The target is a 2OG-Fe(II) oxygenase from Moraxella atlantae.

Target sequence: MANDGFLLIDDCFAVPALHALQAESGFIDYRLANLTAGRHARDIRGDRIRWLDETCPYGLAYLRAIERLANWFNATLFTGIRHCEAHYACYPAGFGYQWHTDNPQGRDERVLSAVFYLNDDWHAADGGELVLIDAYGGTQTCQPQANRLLVFNSDLRHQVNTTQRTRYSIATWLRRDVAVV

Starting binder sequence: MKVYRLNDDEFLVVMDNGYRAIVDPNTTDDQAELVVDMYEDGEAPFGPDSDDEENRRIPRIRISPGAFRP

Folding the sequences together gives this model.
Amino acid sequence: MANDGFLLIDDCFAVPALHALQAESGFIDYRLANLTAGRHARDIRGDRIRWLDETCPYGLAYLRAIERLANWFNATLFTGIRHCEAHYACYPAGFGYQWHTDNPQGRDERVLSAVFYLNDDWHAADGGELVLIDAYGGTQTCQPQANRLLVFNSDLRHQVNTTQRTRYSIATWLRRDVAVV
Amino acid sequence: MKVYRLNDDEFLVVMDNGYRAIVDPNTTDDQAELVVDMYEDGEAPFGPDSDDEENRRIPRIRISPGAFRP
Repeated sequence: MANDGFLLIDDCFAVPALHALQAESGFIDYRLANLTAGRHARDIRGDRIRWLDETCPYGLAYLRAIERLANWFNATLFTGIRHCEAHYACYPAGFGYQWHTDNPQGRDERVLSAVFYLNDDWHAADGGELVLIDAYGGTQTCQPQANRLLVFNSDLRHQVNTTQRTRYSIATWLRRDVAVV
Repeated sequence: MKVYRLNDDEFLVVMDNGYRAIVDPNTTDDQAELVVDMYEDGEAPFGPDSDDEENRRIPRIRISPGAFRP
């Protein structure tokens, strides 16, 4: 893999695009995220999600932008990305997501993970940080503040600290496998 | 692109199309070119907030040392 770190961009998108995503994230319906460990594993993974489809036009515009970024990665880093998918995520107060990778059990379909954050006026006391272990064993901590894009190798261990207020994001995967129709 | 040191912790990258970004001082020329390529087409959502340079946002980019290099 040509990429074993992270890329973090603040003030990433034009403000009208950010506002459209924030508004859409507030109007859509969310469902509990599934774990194979059962339907009540909210102490492990506490987000509610909405996979992007034709009913999320602003989310799809975000996803097309990530596909252009994926083309760039492919051309310069030879990452072999073929498909991108994403969902909105909403963590209610009191919830987080325990340590994991996005490629469990030796899987390798996901090349890069990306998270775009949607939360205005985020303070340290609000919690909800993404904590990432980089390829050198160092810890990186990322507040979920609006207009921040975090891109990282999907094999890196990470968690979401318990949030003290509702936390919105778009979780995204840049995948090497071909999309199944 | 042109690169200017703003202070001990920040470099300013000015792109040929007039877009600006702030990177940390450990950012290599190859990593800075990554940032430039990402923003150069000017299309939404990466495009500028305004045609007026004074009102454009300035992205701040941090990259792991050595990561995302061609």

All structures and binding effects here are model predictions, and experiments might show otherwise.

## Variant 1

What do D37E in the binder's helix and R57Q in a loop do?

Result: The variant is expected to be a stronger binder and becomes the running best. The longer E37 keeps target W72 and also reaches N71. Q57 still lies against target D11, F13 and A14, without arginine's hydrogen bonds to the backbone. Binder P70 gains target L77. Neither substitution can be credited alone.

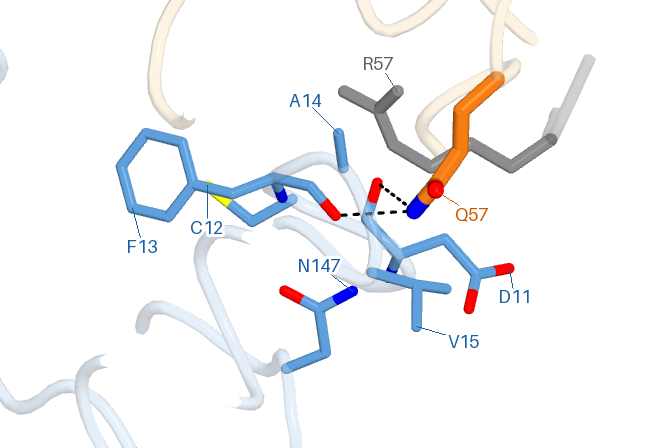
R57Q beside target D11, F13 and A14, with the old side chain gray, the new one orange and target residues blue. Each close-up shows one of several predicted models, with close polar atoms joined by dashes; the discussion ignores those that don't recur across predictions.

## Variant 2

How do the helix substitutions P45V and F46Y fare?

Result: The calculation strongly disfavors them and finds no reliable binding arrangement. In the running best, P45 touches target P16 and A17, while F46 sits among target F13, A17, L21, A61 and Y62. Tyrosine's hydroxyl may suit that greasy patch poorly.

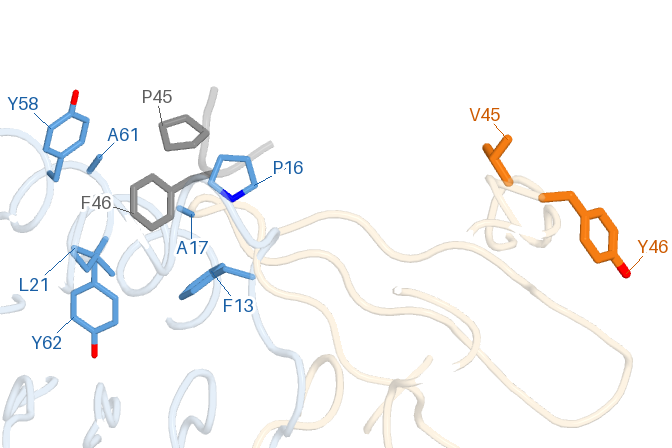
F46Y and P45V, laid onto the earlier pose, near target F13, P16, A17 and Y62.

## Variant 3

What about D30E in the helix with R60I in a strand?

Result: This variant is far less likely to bind, by the model, and cannot be placed with confidence. The original residues hydrogen-bond through backbone atoms, D30 with target W72 and R60 with target D10, so the contacts do not explain why new side chains cost so much.

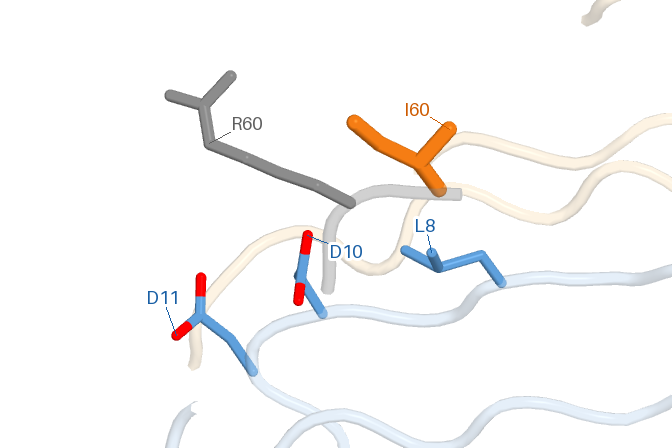
R60I near target L8, D10 and D11.

## Variant 4

What follows from E40D in the helix and Q57M in the loop?

Result: The predicted effect is strongly negative, with no dependable pose. E40 had a backbone hydrogen bond with target R68, and Q57 lay against target D11, F13 and A14. Aspartate may weaken the helix, or methionine may suit the partly polar site badly.

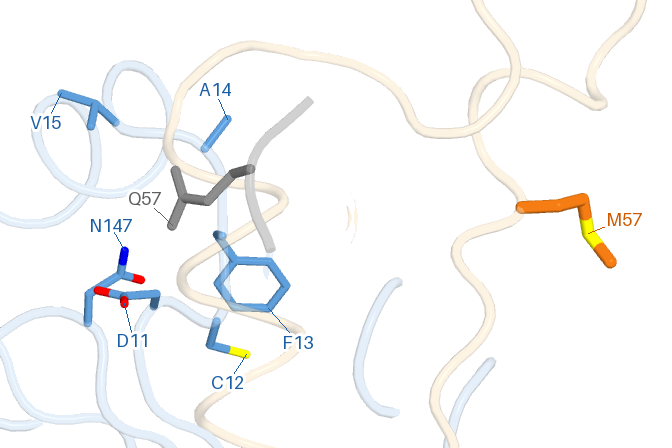
Q57M, laid onto the earlier pose, near target D11, F13 and A14.

## Variant 5

How does N55A in the loop combine with I63T in the strand?

Result: The pair is favored by the calculation and joins the running best. Position 55 has no stable contact before or after. T63, branched like isoleucine and similarly suited to strands, still rests on target L7. Binder D30 loses its hydrogen bond with target W72. These contacts leave the gain unexplained.

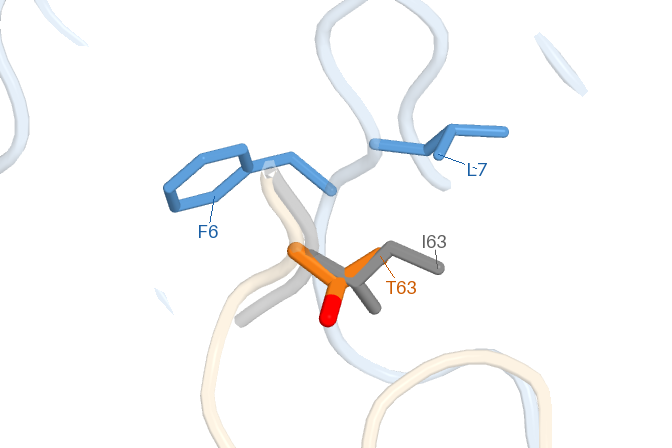
I63T beside target F6 and L7.

## Variant 6

What happens with G42W in the helix and S64G just past the strand?

Result: A much weaker binder is expected, so both are dropped. G42 only grazed target R68. W42 reaches target F13, Y62 and A65, but the binder shifts and its E37 leaves target N71 and W72. G64 keeps the backbone pairing with target F6 but loses serine's additional hydrogen bond and packing. Tryptophan's bulk or glycine's looseness could be responsible.

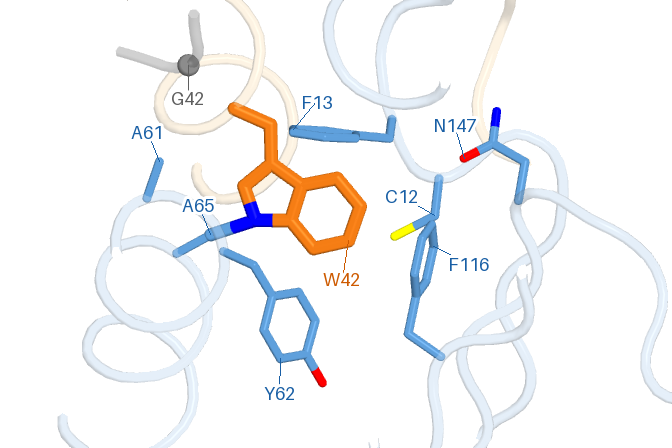
G42W near target F13, Y62 and A65, with the old binder laid onto the new pose.

## Variant 7

What is the effect of M38E and E43K, both in the helix?

Result: Binding is far less likely, by the model, and no convincing complex emerges. M38 nestled against target F13, A65 and L69, a nonpolar setting where a charge is probably costly. E43 formed a salt bridge with target R64, which lysine would be expected to repel.

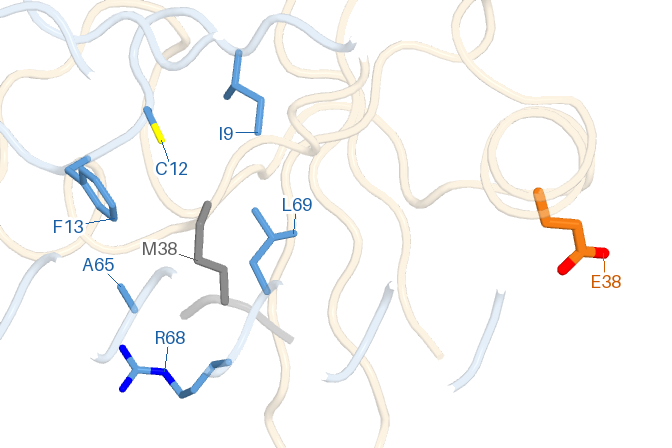
M38E, laid onto the earlier pose, near target F13, A65 and L69.

## Variant 8

How do E43D and F46T in the helix compare with the running best?

Result: They are heavily disfavored by the calculation, which yields no trustworthy pose. Aspartate keeps the charge but may fall short of target R64. Small, polar threonine probably cannot replace F46's ring against target F13, L21 and Y62.

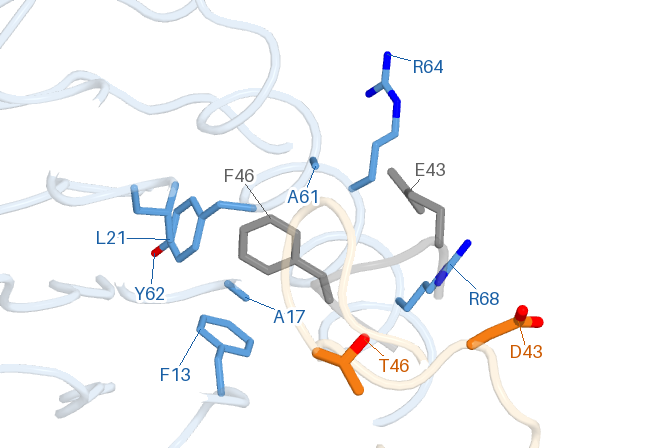
F46T and E43D near target F13, L21, Y62 and R64.

## Variant 9

What do G42M and P45V do to the helix's fit?

Result: The predicted effect is positive, and both enter the running best. Where glycine offered no side chain, M42 meets target F13, A17, A61, Y62 and A65, plausibly filling the space more flexibly than tryptophan. V45 gives up proline's contacts with target P16 and A17 and only brushes A61. Binder L34 gains target R68 and V35 gains target I9, while E37 leaves target N71 and W72. P45V also appeared in variant 2, which casts suspicion on F46Y there, though neither variant isolates it.

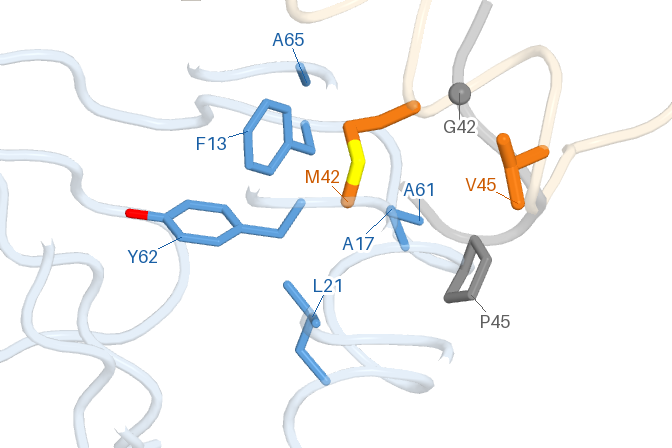
G42M and P45V near target F13, A17, A61 and Y62, with the old binder laid onto the new pose.

## Variant 10

What comes of two loop arginines, Q57R and P70R?

Result: Predicted binding is about the same, and the running best stands. R57 forms a salt bridge with target D11 but leaves F13. R70 hydrogen-bonds to the backbone of target T76 and trades L77 for F78. Binder A55 loses its backbone bond with target V15 as D49 gains one, so gains and losses may cancel.

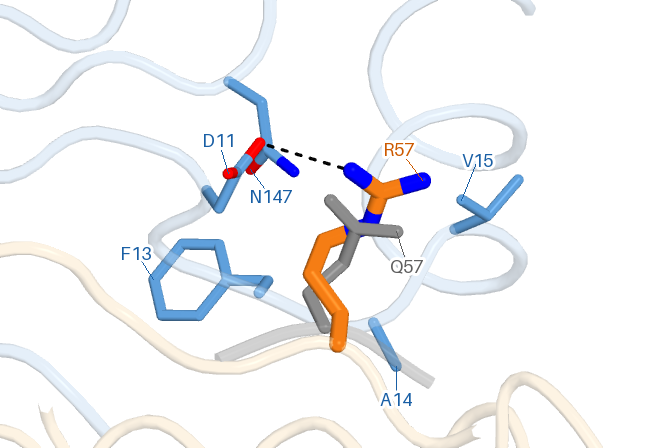
Q57R near target D11, F13 and V15.

## Variant 11

How do tryptophans fare as F46W in the helix and R62W in the strand?

Result: The variant is expected to be a weaker binder and is set aside. W46 keeps target P16, A17, A20 and Y58 but loses A61. W62 preserves the pairing with target L8 and removes a like charge near target R148, but forfeits the salt bridge with target D10. That loss may matter, as may the larger ring at 46.

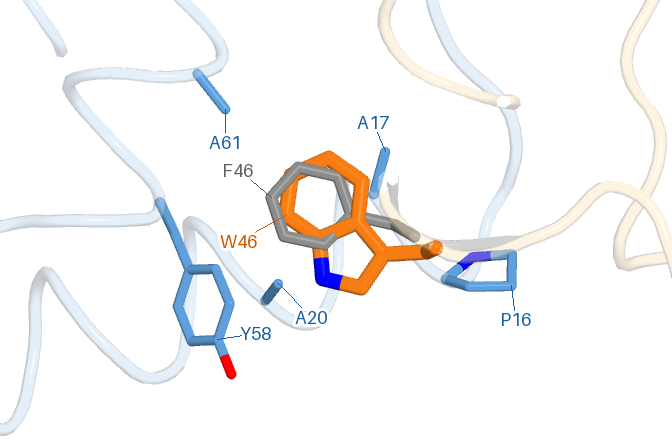
F46W near target P16, A17, A20, Y58 and A61.

## Variant 12

What about phenylalanines in the helix, L34F and Y39F?

Result: The model rates binding far less likely. F34 keeps target L69 and W72 but loses R68, and F39 moves from target F13 and A14 to C12 and F13. Binder E37, M38 and D41 also lose packing, suggesting that the helix seats less well.

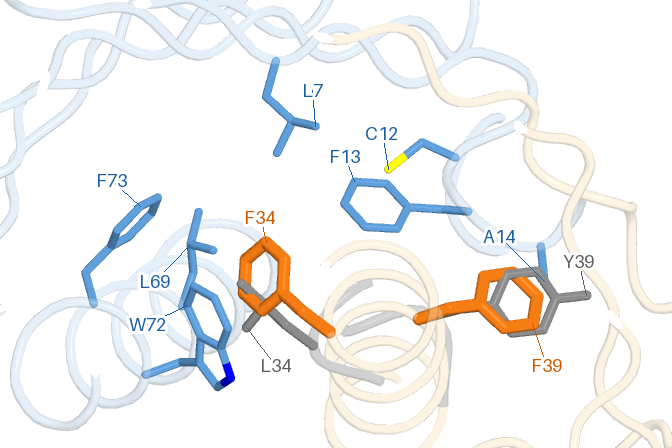
L34F and Y39F near target C12, F13, L69 and W72.

## Variant 13

What do the loop substitutions G47W and P70H bring?

Result: Their predicted effect is sharply negative. G47 hardly met the target, whereas W47 presses on target A14, P16 and A17. H70 loses proline's hold on target T76 and L77. The pose shifts, with binder D30 and Q31 leaving target W72, so added bulk may displace the helix.

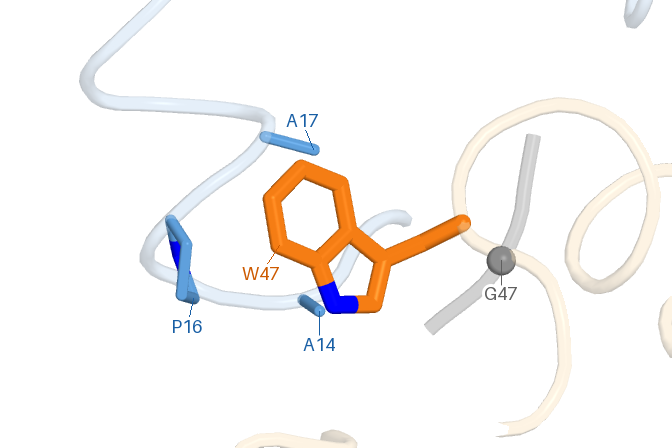
G47W near target A14, P16 and A17, with the old binder laid onto the new pose.

## Variant 14

How does D41A in the helix pair with R60F in the strand?

Result: A far weaker binder is predicted. A41 still touches target A65 and R68 but cannot form aspartate's salt bridge with R68, and binder E37 loses its own bridge too. F60 keeps the backbone bond to target D10. The lost charge pairing is a plausible cause, though R60F may contribute.

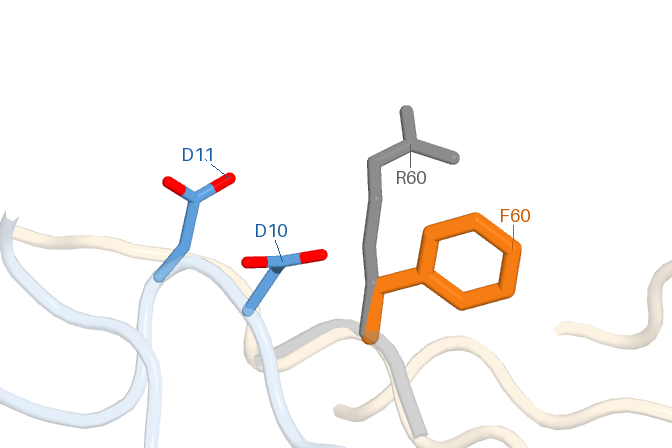
R60F near target D10 and D11.

## Variant 15

What if A55N and Q57R restore the starting loop residues?

Result: The calculation has no real preference, so A55 and Q57 stay. N55 loses alanine's contacts with target V15 and P16, and R57 keeps target D11 and V15 but not F13. Binder D49 picks up target A14 and V15, perhaps compensating.

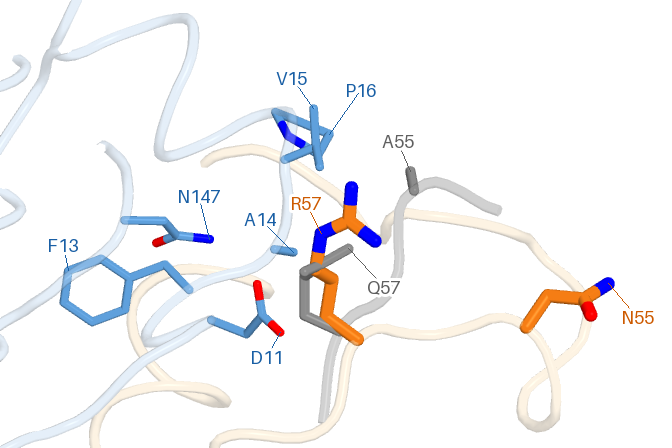
Q57R and A55N near target D11, F13, V15 and P16.

## Variant 16

What is the outcome of V45H in the helix and A55L in the loop?

Result: The predicted effect is roughly neutral, leaving the running best unchanged. H45 rests more fully on target A61, while L55 loses target V15 and P16. Binder D49 again bonds to the backbone of target V15, suggesting an adaptable loop.

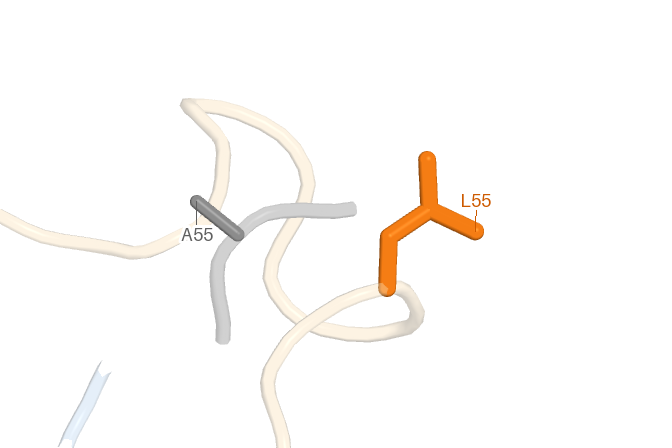
A55L, with the old binder laid onto the new pose and no target residue close enough to draw.

## What the target wants

The overall best is variant 9, carrying D37E, G42M, P45V, N55A, R57Q and I63T. It is expected to be a much stronger binder than the start.

Final sequence: MKVYRLNDDEFLVVMDNGYRAIVDPNTTDDQAELVVEMYEDMEAVFGPDSDDEEARQIPRIRTSPGAFRP

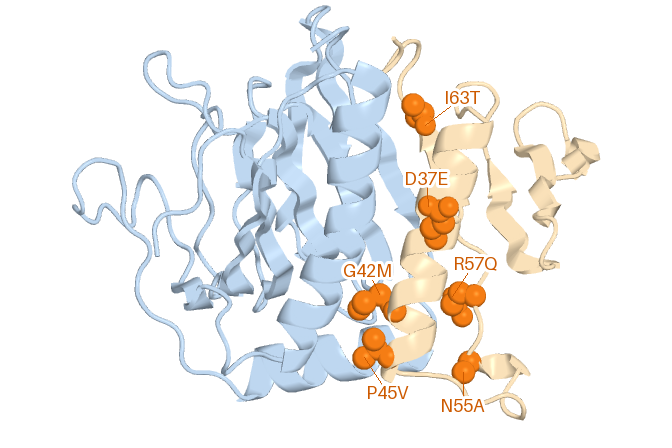
The final complex, with the target pale blue, the binder pale orange and side chains that differ from the start as orange spheres.

Since substitutions came in pairs, preferences at single positions are inferences. The predictions favor a helix with nonpolar L34, M38, M42 and F46 along the target surface running from W72 past A65 to A17, with acidic E37 and D41 facing target R68.

They also favor keeping the backbone pairing of binder R60, R62 and S64 with target D10, L8 and F6. Binder R62 adds a salt bridge to target D10, F68 supplies a ring against target L7, W72 and F73, and P70 covers target T76 and L77. Binder positions 45 and 55 appear tolerant, and 57 accepts polar glutamine or arginine.

The calculation disfavors variants that put charge at 38, remove it at 41, replace F46 or R60, bring phenylalanines to 34 and 39, or put tryptophan in place of glycine at 42 or 47.